# Mutating an antibody Fv against a SPOR domain

The target is a SPOR domain-containing protein from Paenacidovorax monticola, and the sequence shown may be just one domain of it. The site spans several β-strands, their adjoining loops and the edge of a helix.

Target sequence: MQAKRYYITVGVFADGANARKVDKQLRQAKLPTQVQTVGTNKGEYTRVRAGPFRKASEARAAARRIRAMGLEAVVFQQR

Starting Fv: VH: QVQLVQSGGGVVQPGRSLKLSCLASGYIHKDAWFNWVKQRPGRGLEWIGRIKRIDGKTHYNQDFKDRFTISRDKSKNTLYLQMNSLRPEDTAVYYCAREAHHALADWGQGTLVTVSS VL: DIQMTQSPSTLSASVGDRVTITCKASENIGIFVSWYQQKPGKAPKLLIYGADLLLTGVPSRFSGSGSGTDFTLTISSLQPDDFATYYCGQLLNATATFGQGTKVEVK

The predicted pose of the binder on its target:
Amino acid sequence: MQAKRYYITVGVFADGANARKVDKQLRQAKLPTQVQTVGTNKGEYTRVRAGPFRKASEARAAARRIRAMGLEAVVFQQR
Amino acid sequence: QVQLVQSGGGVVQPGRSLKLSCLASGYIHKDAWFNWVKQRPGRGLEWIGRIKRIDGKTHYNQDFKDRFTISRDKSKNTLYLQMNSLRPEDTAVYYCAREAHHALADWGQGTLVTVSS
Amino acid sequence: DIQMTQSPSTLSASVGDRVTITCKASENIGIFVSWYQQKPGKAPKLLIYGADLLLTGVPSRFSGSGSGTDFTLTISSLQPDDFATYYCGQLLNATATFGQGTKVEVK
Repeated sequence: MQAKRYYITVGVFADGANARKVDKQLRQAKLPTQVQTVGTNKGEYTRVRAGPFRKASEARAAARRIRAMGLEAVVFQQR
Repeated sequence: QVQLVQSGGGVVQPGRSLKLSCLASGYIHKDAWFNWVKQRPGRGLEWIGRIKRIDGKTHYNQDFKDRFTISRDKSKNTLYLQMNSLRPEDTAVYYCAREAHHALADWGQGTLVTVSS
Repeated sequence: DIQMTQSPSTLSASVGDRVTITCKASENIGIFVSWYQQKPGKAPKLLIYGADLLLTGVPSRFSGSGSGTDFTLTISSLQPDDFATYYCGQLLNATATFGQGTKVEVK
């Protein structure tokens, strides 16, 4: 019994400046955002996602808006 | 969503060449990478290489670099795999796949290449 | 190159079983592993990326976990549609590598 949450992966960046630009663009569009850094043997990466959304329909609508901004959008769900 | 429709396979004799095609449609991000993956009958997945749609930059698995070339025609949204000096061990299904966020998110249906005398 | 080692190579299971497949990377790849399902005669299908991010439309009985070098795909209650071959993969560093695959077959 876990409430489903939906998110949209917008970008995964080696360059943190690019991640910040995308994050700002999403916030200016009034979308909820999350930014996560992940370390690897090859360096640090920054993942930018939109969400959470409670309904799949909300996430799909947000994904269409993100794509209209010229950004990639992949919807996924997470507990 | 992105659709990938493949063509260009067939039966060829050893030593010959083939050029496989992969037509992409739907929303394609400008920085998208497209990959080619080989799968021999009853075997696992083997990465051949990838190409960046916008500028044509490529990366290759070294095992394929000397005989296989990846290219694209940006105006037709088509990716190509040129396979030269074909050998019986090149008999396989070849997939094109769109890379999104460190994963192969969309796959073509596969193209069978059979190299046989 | 980053090597991906899957285990087991073959797994016999019954409907309803909990199935666990593991994948080990030869170096720290963070969370950047993906899991694919392939049925005979079909292209692979992405199930999970970023270690635990389940694509919309993939049944919730599928889950992923892990970070660093050790990753797991779990099917909580195997269904008839889940008999297939599963691959892990990574695309982190301008190259891609896949595990050798795990065939899940009827016991």

The structures here are models, and every effect on binding is a computed estimate that no experiment has checked. HC and LC mark the antibody's heavy and light chains, each numbered sequentially from its first residue. Each variant is built on, and compared with, the best design so far.

## CDR-L2 and CDR-H3 on the strands

LC Leu53→Lys, in CDR-L2, is predicted to disfavor binding to the target. Leucine rests against target Phe76, a natural partner for a nonpolar side chain. The lysine variant yields no reliable model of the complex, so its contacts cannot explain the result. Leucine stays.

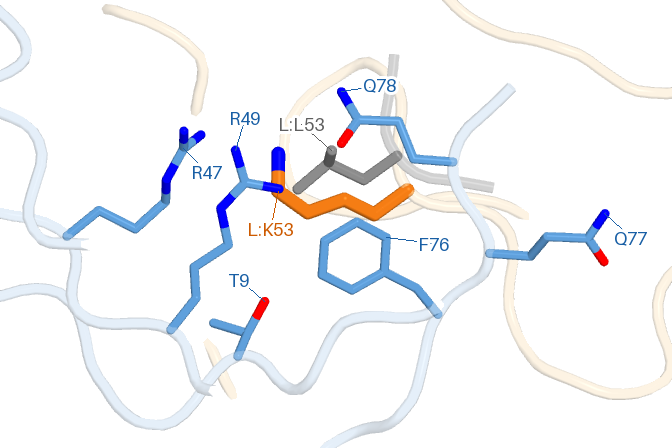
LC Leu53→Lys near target Arg47, Arg49 and Phe76, with the old side chain in gray, the new one in orange and target residues in blue. Dashes in these pictures mark polar contacts in a single prediction; the text goes by what most predictions agree on, which may be fewer bonds.

Predicted binding after HC His101→Phe, in CDR-H3, is improved. Histidine lies across target Thr9, Val10, Gly11, Glu72 and Val74 and hydrogen-bonds to the Thr9 backbone. Phenylalanine gives up that bond, keeps the packing and also reaches Val12. Elsewhere, LC Glu27 gains a hydrogen bond to target Asn41. Glycine has no side chain, so the surface at Gly11 probably leaves room for a broad, nonpolar ring. Phe101 is carried forward.

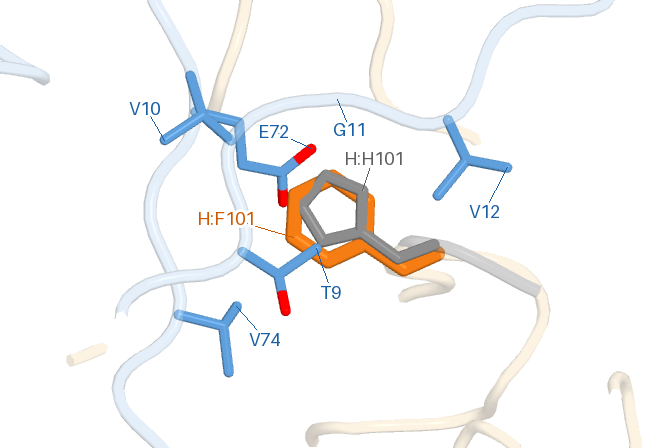
HC His101→Phe with target Thr9 through Val12, Glu72 and Val74.

Per the model, HC Phe101→Lys probably lowers affinity sharply. The ring's broad contact is lost, and no dependable binding geometry emerges for lysine. Despite nearby target Glu72, a flexible, charged side chain seems a poor match for this largely nonpolar patch.

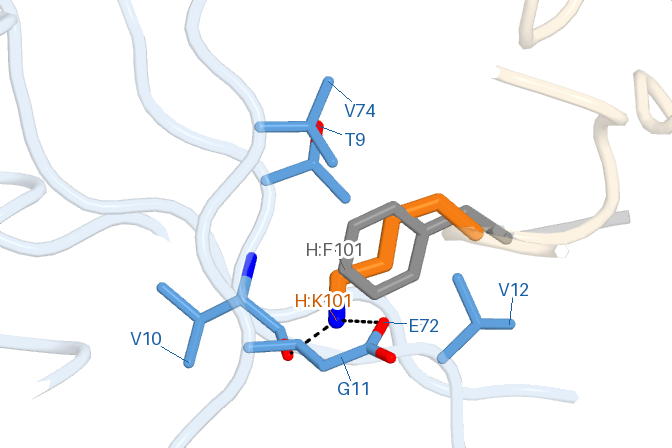
HC Phe101→Lys with target Thr9 through Val12, Glu72 and Val74.

HC Phe101→Leu is expected to disfavor binding. Leucine still touches target Thr9, Gly11, Glu72 and Val74, but misses Val10 and Val12. Being hydrophobic is apparently not enough without the ring's breadth, and phenylalanine remains.

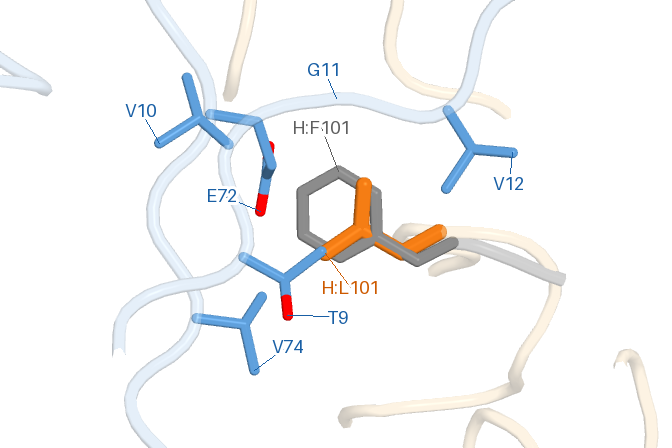
HC Phe101→Leu with target Thr9 through Val12, Glu72 and Val74.

## CDR-L3 and the loop around target Lys42

Modeled binding after LC Leu92→Tyr is reduced. Leucine packs against target Thr40 and Tyr45. Tyrosine keeps both contacts, adds Lys42, and hydrogen-bonds to Thr40 and the Lys42 backbone. Farther away, LC Leu55 gains a backbone hydrogen bond to target Gln77.

However, HC Phe101 and His102 both lose target Val12, and LC Glu27 no longer packs against target Asn41. The larger ring may shift how the Fv sits, costing more than its new bonds repay. Leucine is kept.

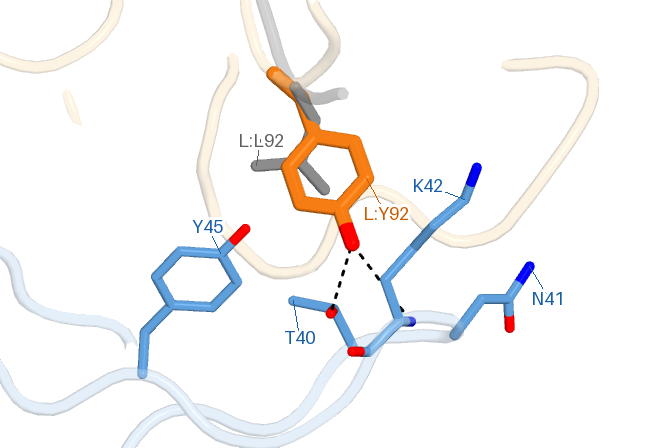
LC Leu92→Tyr with target Thr40, Asn41, Lys42 and Tyr45.

The model suggests that LC Asn93→Asp boosts affinity. Asparagine merely lies against target Lys42, whereas aspartate, nearly the same shape but negatively charged, adds a salt bridge. LC Glu27 loses its hydrogen bond to target Asn41 and forms a second salt bridge with Lys42, while LC Ile2 and Leu92 also pack against that lysine. Matching the charge without adding bulk likely explains the gain, and Asp93 is carried forward.

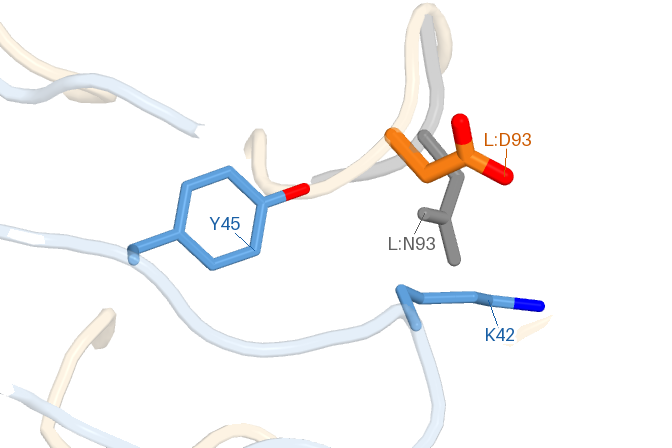
LC Asn93→Asp with target Lys42 and Tyr45.

## Around target Phe76 and Val74

LC Leu53→Lys, now in the design carrying HC Phe101 and LC Asp93, is predicted to disfavor binding. Here leucine contacts target Phe76 and Gln78. Lysine keeps Phe76, trades Gln78 for Arg47, and brings its positive charge close to both Arg47 and Arg49. Repulsion may contribute, as may the loss of leucine's fit.

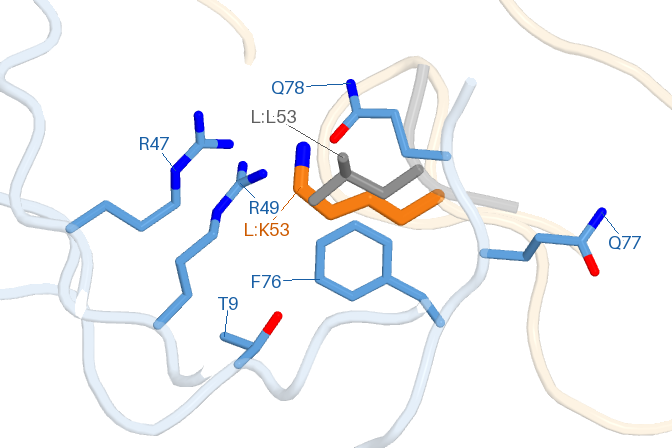
LC Leu53→Lys with target Arg47, Arg49, Phe76 and Gln78.

Computed binding after LC Leu53→Phe is also reduced. Like lysine, phenylalanine touches target Arg47 and Phe76 and loses Gln78, while LC Asn28 gains packing against target Asn41. Since this side chain is neutral, charge cannot be the whole story at this position. Leucine's compact shape may simply fit better, and it stays.

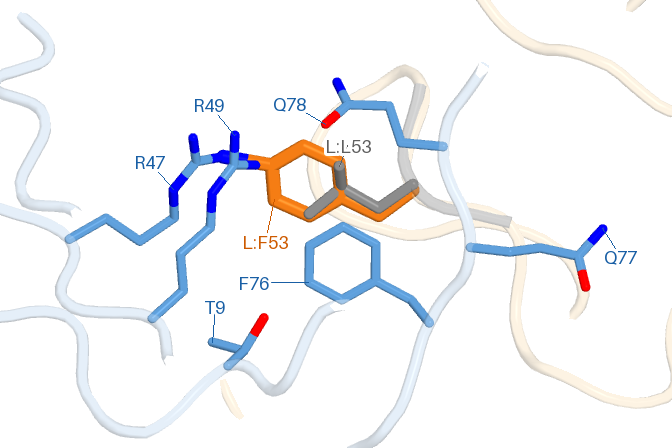
LC Leu53→Phe with target Arg47, Arg49, Phe76 and Gln78.

Per the model, HC Ala105→Leu together with LC Leu53→Lys probably boosts affinity. The CDR-H3 alanine makes no consistent target contact, but leucine reaches target Val74. LC Lys53 again replaces leucine's Gln78 contact with Arg47, keeps Phe76 and sits near both arginines.

The lysine alone fared worse in this same background, so the benefit likely comes from HC Leu105, although that mutation is never tried by itself. Both are carried forward, a reminder that an improved variant can include an unhelpful change.

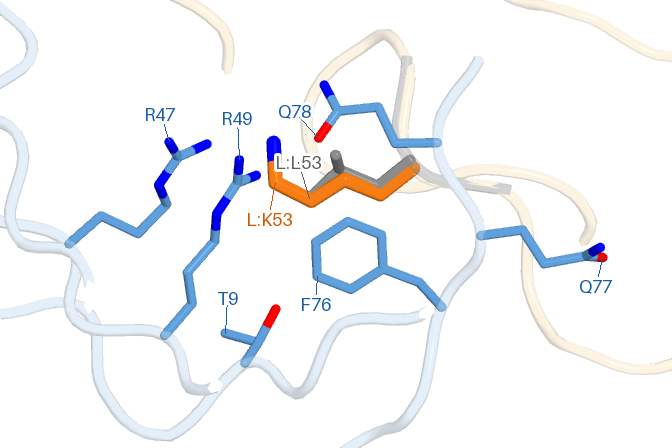
LC Leu53→Lys, one of this variant's two mutations, with target Arg47, Arg49, Phe76 and Gln78.

HC Ala103→Phe, also in CDR-H3, is expected to favor binding. Alanine has no lasting contact with the target, while phenylalanine packs against target Val74. LC Lys53 meanwhile stops packing against target Arg47. Covering more of the nonpolar valine is a plausible source of the gain, and Phe103 joins the best design so far.

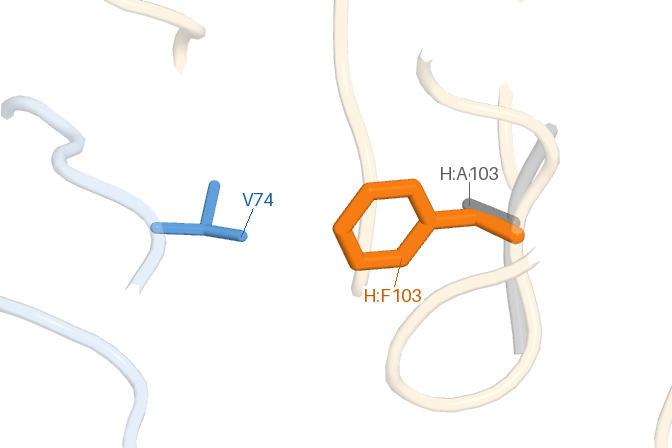
HC Ala103→Phe with target Val74.

Predicted binding after LC Lys53→Met is essentially unchanged. Methionine removes the positive charge beside the target's arginines, keeps Phe76 and adds packing against Arg49 and Gln78. HC Leu105 also recovers its contact with target Val74, which has lapsed in the best design so far. However, LC Tyr49 loses its hydrogen bond to target Thr9 and its packing against Thr9 and Val74. These changes may cancel, and lysine remains.

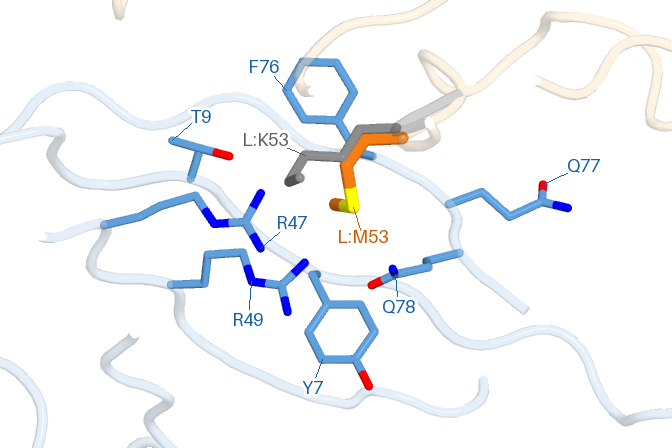
LC Lys53→Met with target Thr9, Arg47, Arg49, Phe76 and Gln78.

## The rim of the site

In the model, HC His29→Leu combined with LC Asp52→Asn probably does not alter affinity. In CDR-H1, histidine hydrogen-bonds to the backbone of target Gly70 and packs against Leu71 and Glu72. Leucine touches all three but cannot make that bond. In CDR-L2, aspartate hydrogen-bonds to target Gln78, whereas asparagine only grazes Gln77 and Gln78.

New hydrogen bonds, from HC Tyr27 to the backbone of target Arg67 and from LC Tyr49 to that of target Val74, may compensate. The two mutations' effects cannot be separated, and neither is kept.

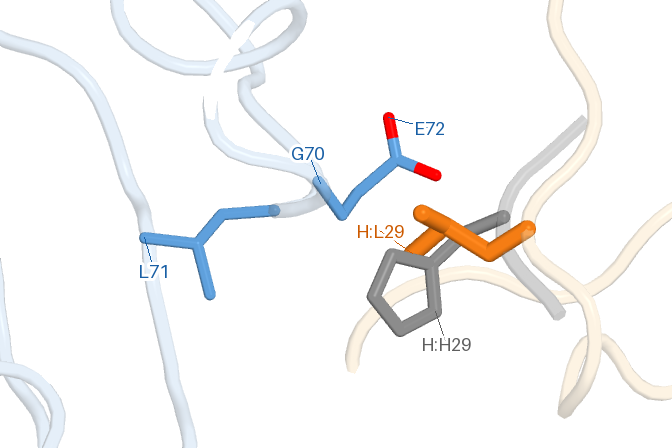
HC His29→Leu, one of this variant's two mutations, with target Gly70, Leu71 and Glu72.

LC Leu54→Ile, in CDR-L2, has a neutral predicted influence on binding. Both residues make a backbone-to-backbone hydrogen bond with target Gln77, though only leucine also packs against it. The main-chain bond seems to matter more than the difference between these similar side chains. Leucine stays.

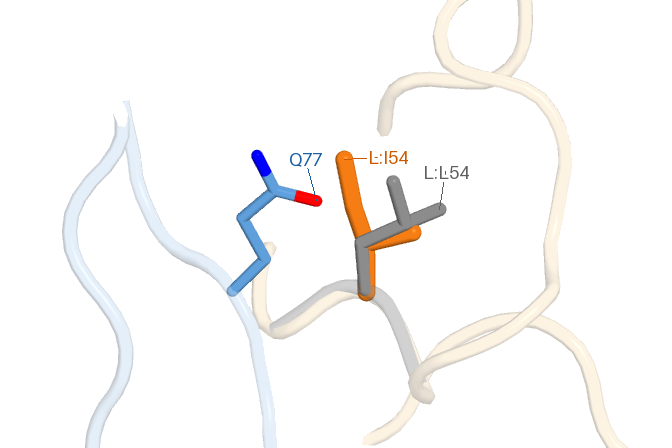
LC Leu54→Ile with target Gln77.

Modeled binding after LC Asn28→Ser, in CDR-L1, is reduced. The backbone hydrogen bond with target Asn41 survives, but the shorter serine loses asparagine's packing against Thr40. New hydrogen bonds from LC Glu27 to target Asn41 and from LC Tyr49 to the target Val74 backbone apparently fail to make up for it. Asparagine is retained.

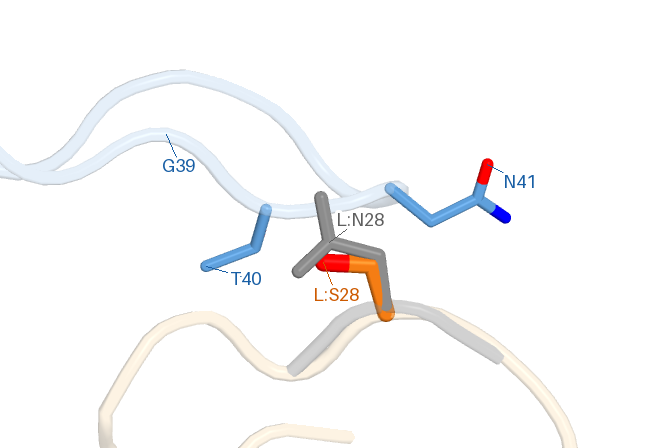
LC Asn28→Ser with target Gly39, Thr40 and Asn41.

## CDR-H3 over target Gly11

Per the model, HC Phe101→Val probably lowers affinity by a wide margin. Valine reaches only target Thr9 and Gly11, leaving Val10, Val12, Glu72 and Val74 without the ring's cover. LC Lys53 regains packing against target Arg47, to little apparent benefit. From phenylalanine to leucine to valine, coverage and predicted binding decline together, so phenylalanine stays.

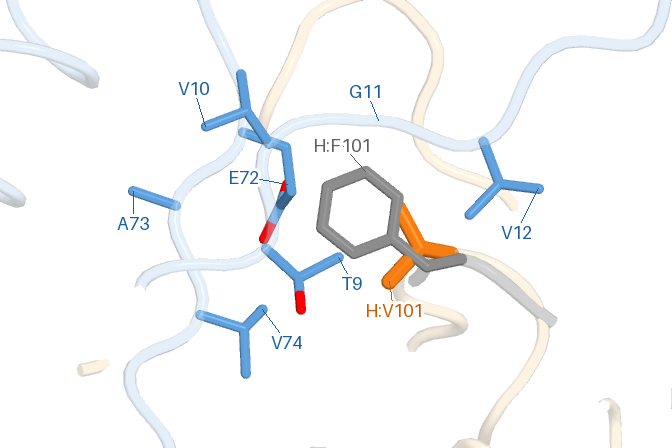
HC Phe101→Val with target Thr9 through Val12 and Glu72 through Val74.

## What this target wants from a binder

The best design overall carries HC His101→Phe, Ala103→Phe and Ala105→Leu, with LC Leu53→Lys and Asn93→Asp. It is predicted to bind far better than the starting Fv, and its interface is modeled with confidence.

Final Fv: VH: QVQLVQSGGGVVQPGRSLKLSCLASGYIHKDAWFNWVKQRPGRGLEWIGRIKRIDGKTHYNQDFKDRFTISRDKSKNTLYLQMNSLRPEDTAVYYCAREAFHFLLDWGQGTLVTVSS VL: DIQMTQSPSTLSASVGDRVTITCKASENIGIFVSWYQQKPGKAPKLLIYGADKLLTGVPSRFSGSGSGTDFTLTISSLQPDDFATYYCGQLLDATATFGQGTKVEVK

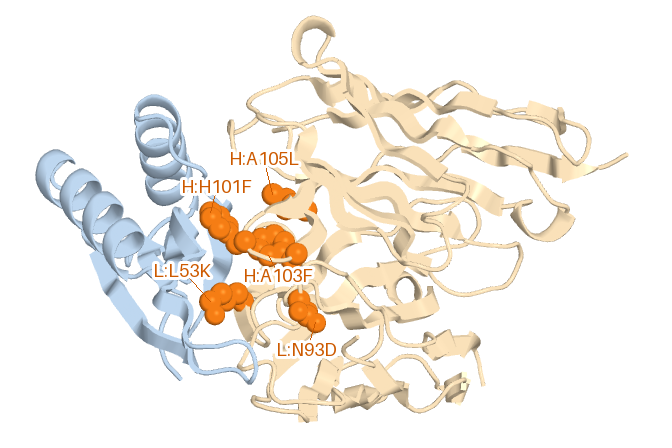
The final complex, with the target in pale blue, the Fv in pale orange and side chains that differ from the start as orange spheres.

The predictions favor a broad, nonpolar aromatic ring at HC 101, spanning target Thr9 through Val12 and reaching Val74. They also favor more hydrophobic bulk near that valine, from HC Phe103 and probably Leu105, whose own contact comes and goes. At target Lys42 they favor negative charge, supplied by LC Asp93 alongside Glu27. LC Leu92 and Asn28 suit the neighboring Thr40.

Several supporting contacts persist from the start without being probed directly. HC Arg98 forms a salt bridge with target Glu72, LC Phe32 covers target Val12, Val38, Thr40 and Tyr45, and LC Tyr49 lies across target Thr9, Val74 and Phe76.

The predictions argue against smaller aliphatic residues or lysine at HC 101, tyrosine at LC 92 and serine at LC 28. At LC 53, leucine fares better than either lysine or phenylalanine in direct comparisons, so the retained lysine beside target Arg47 and Arg49 is best read as tolerated.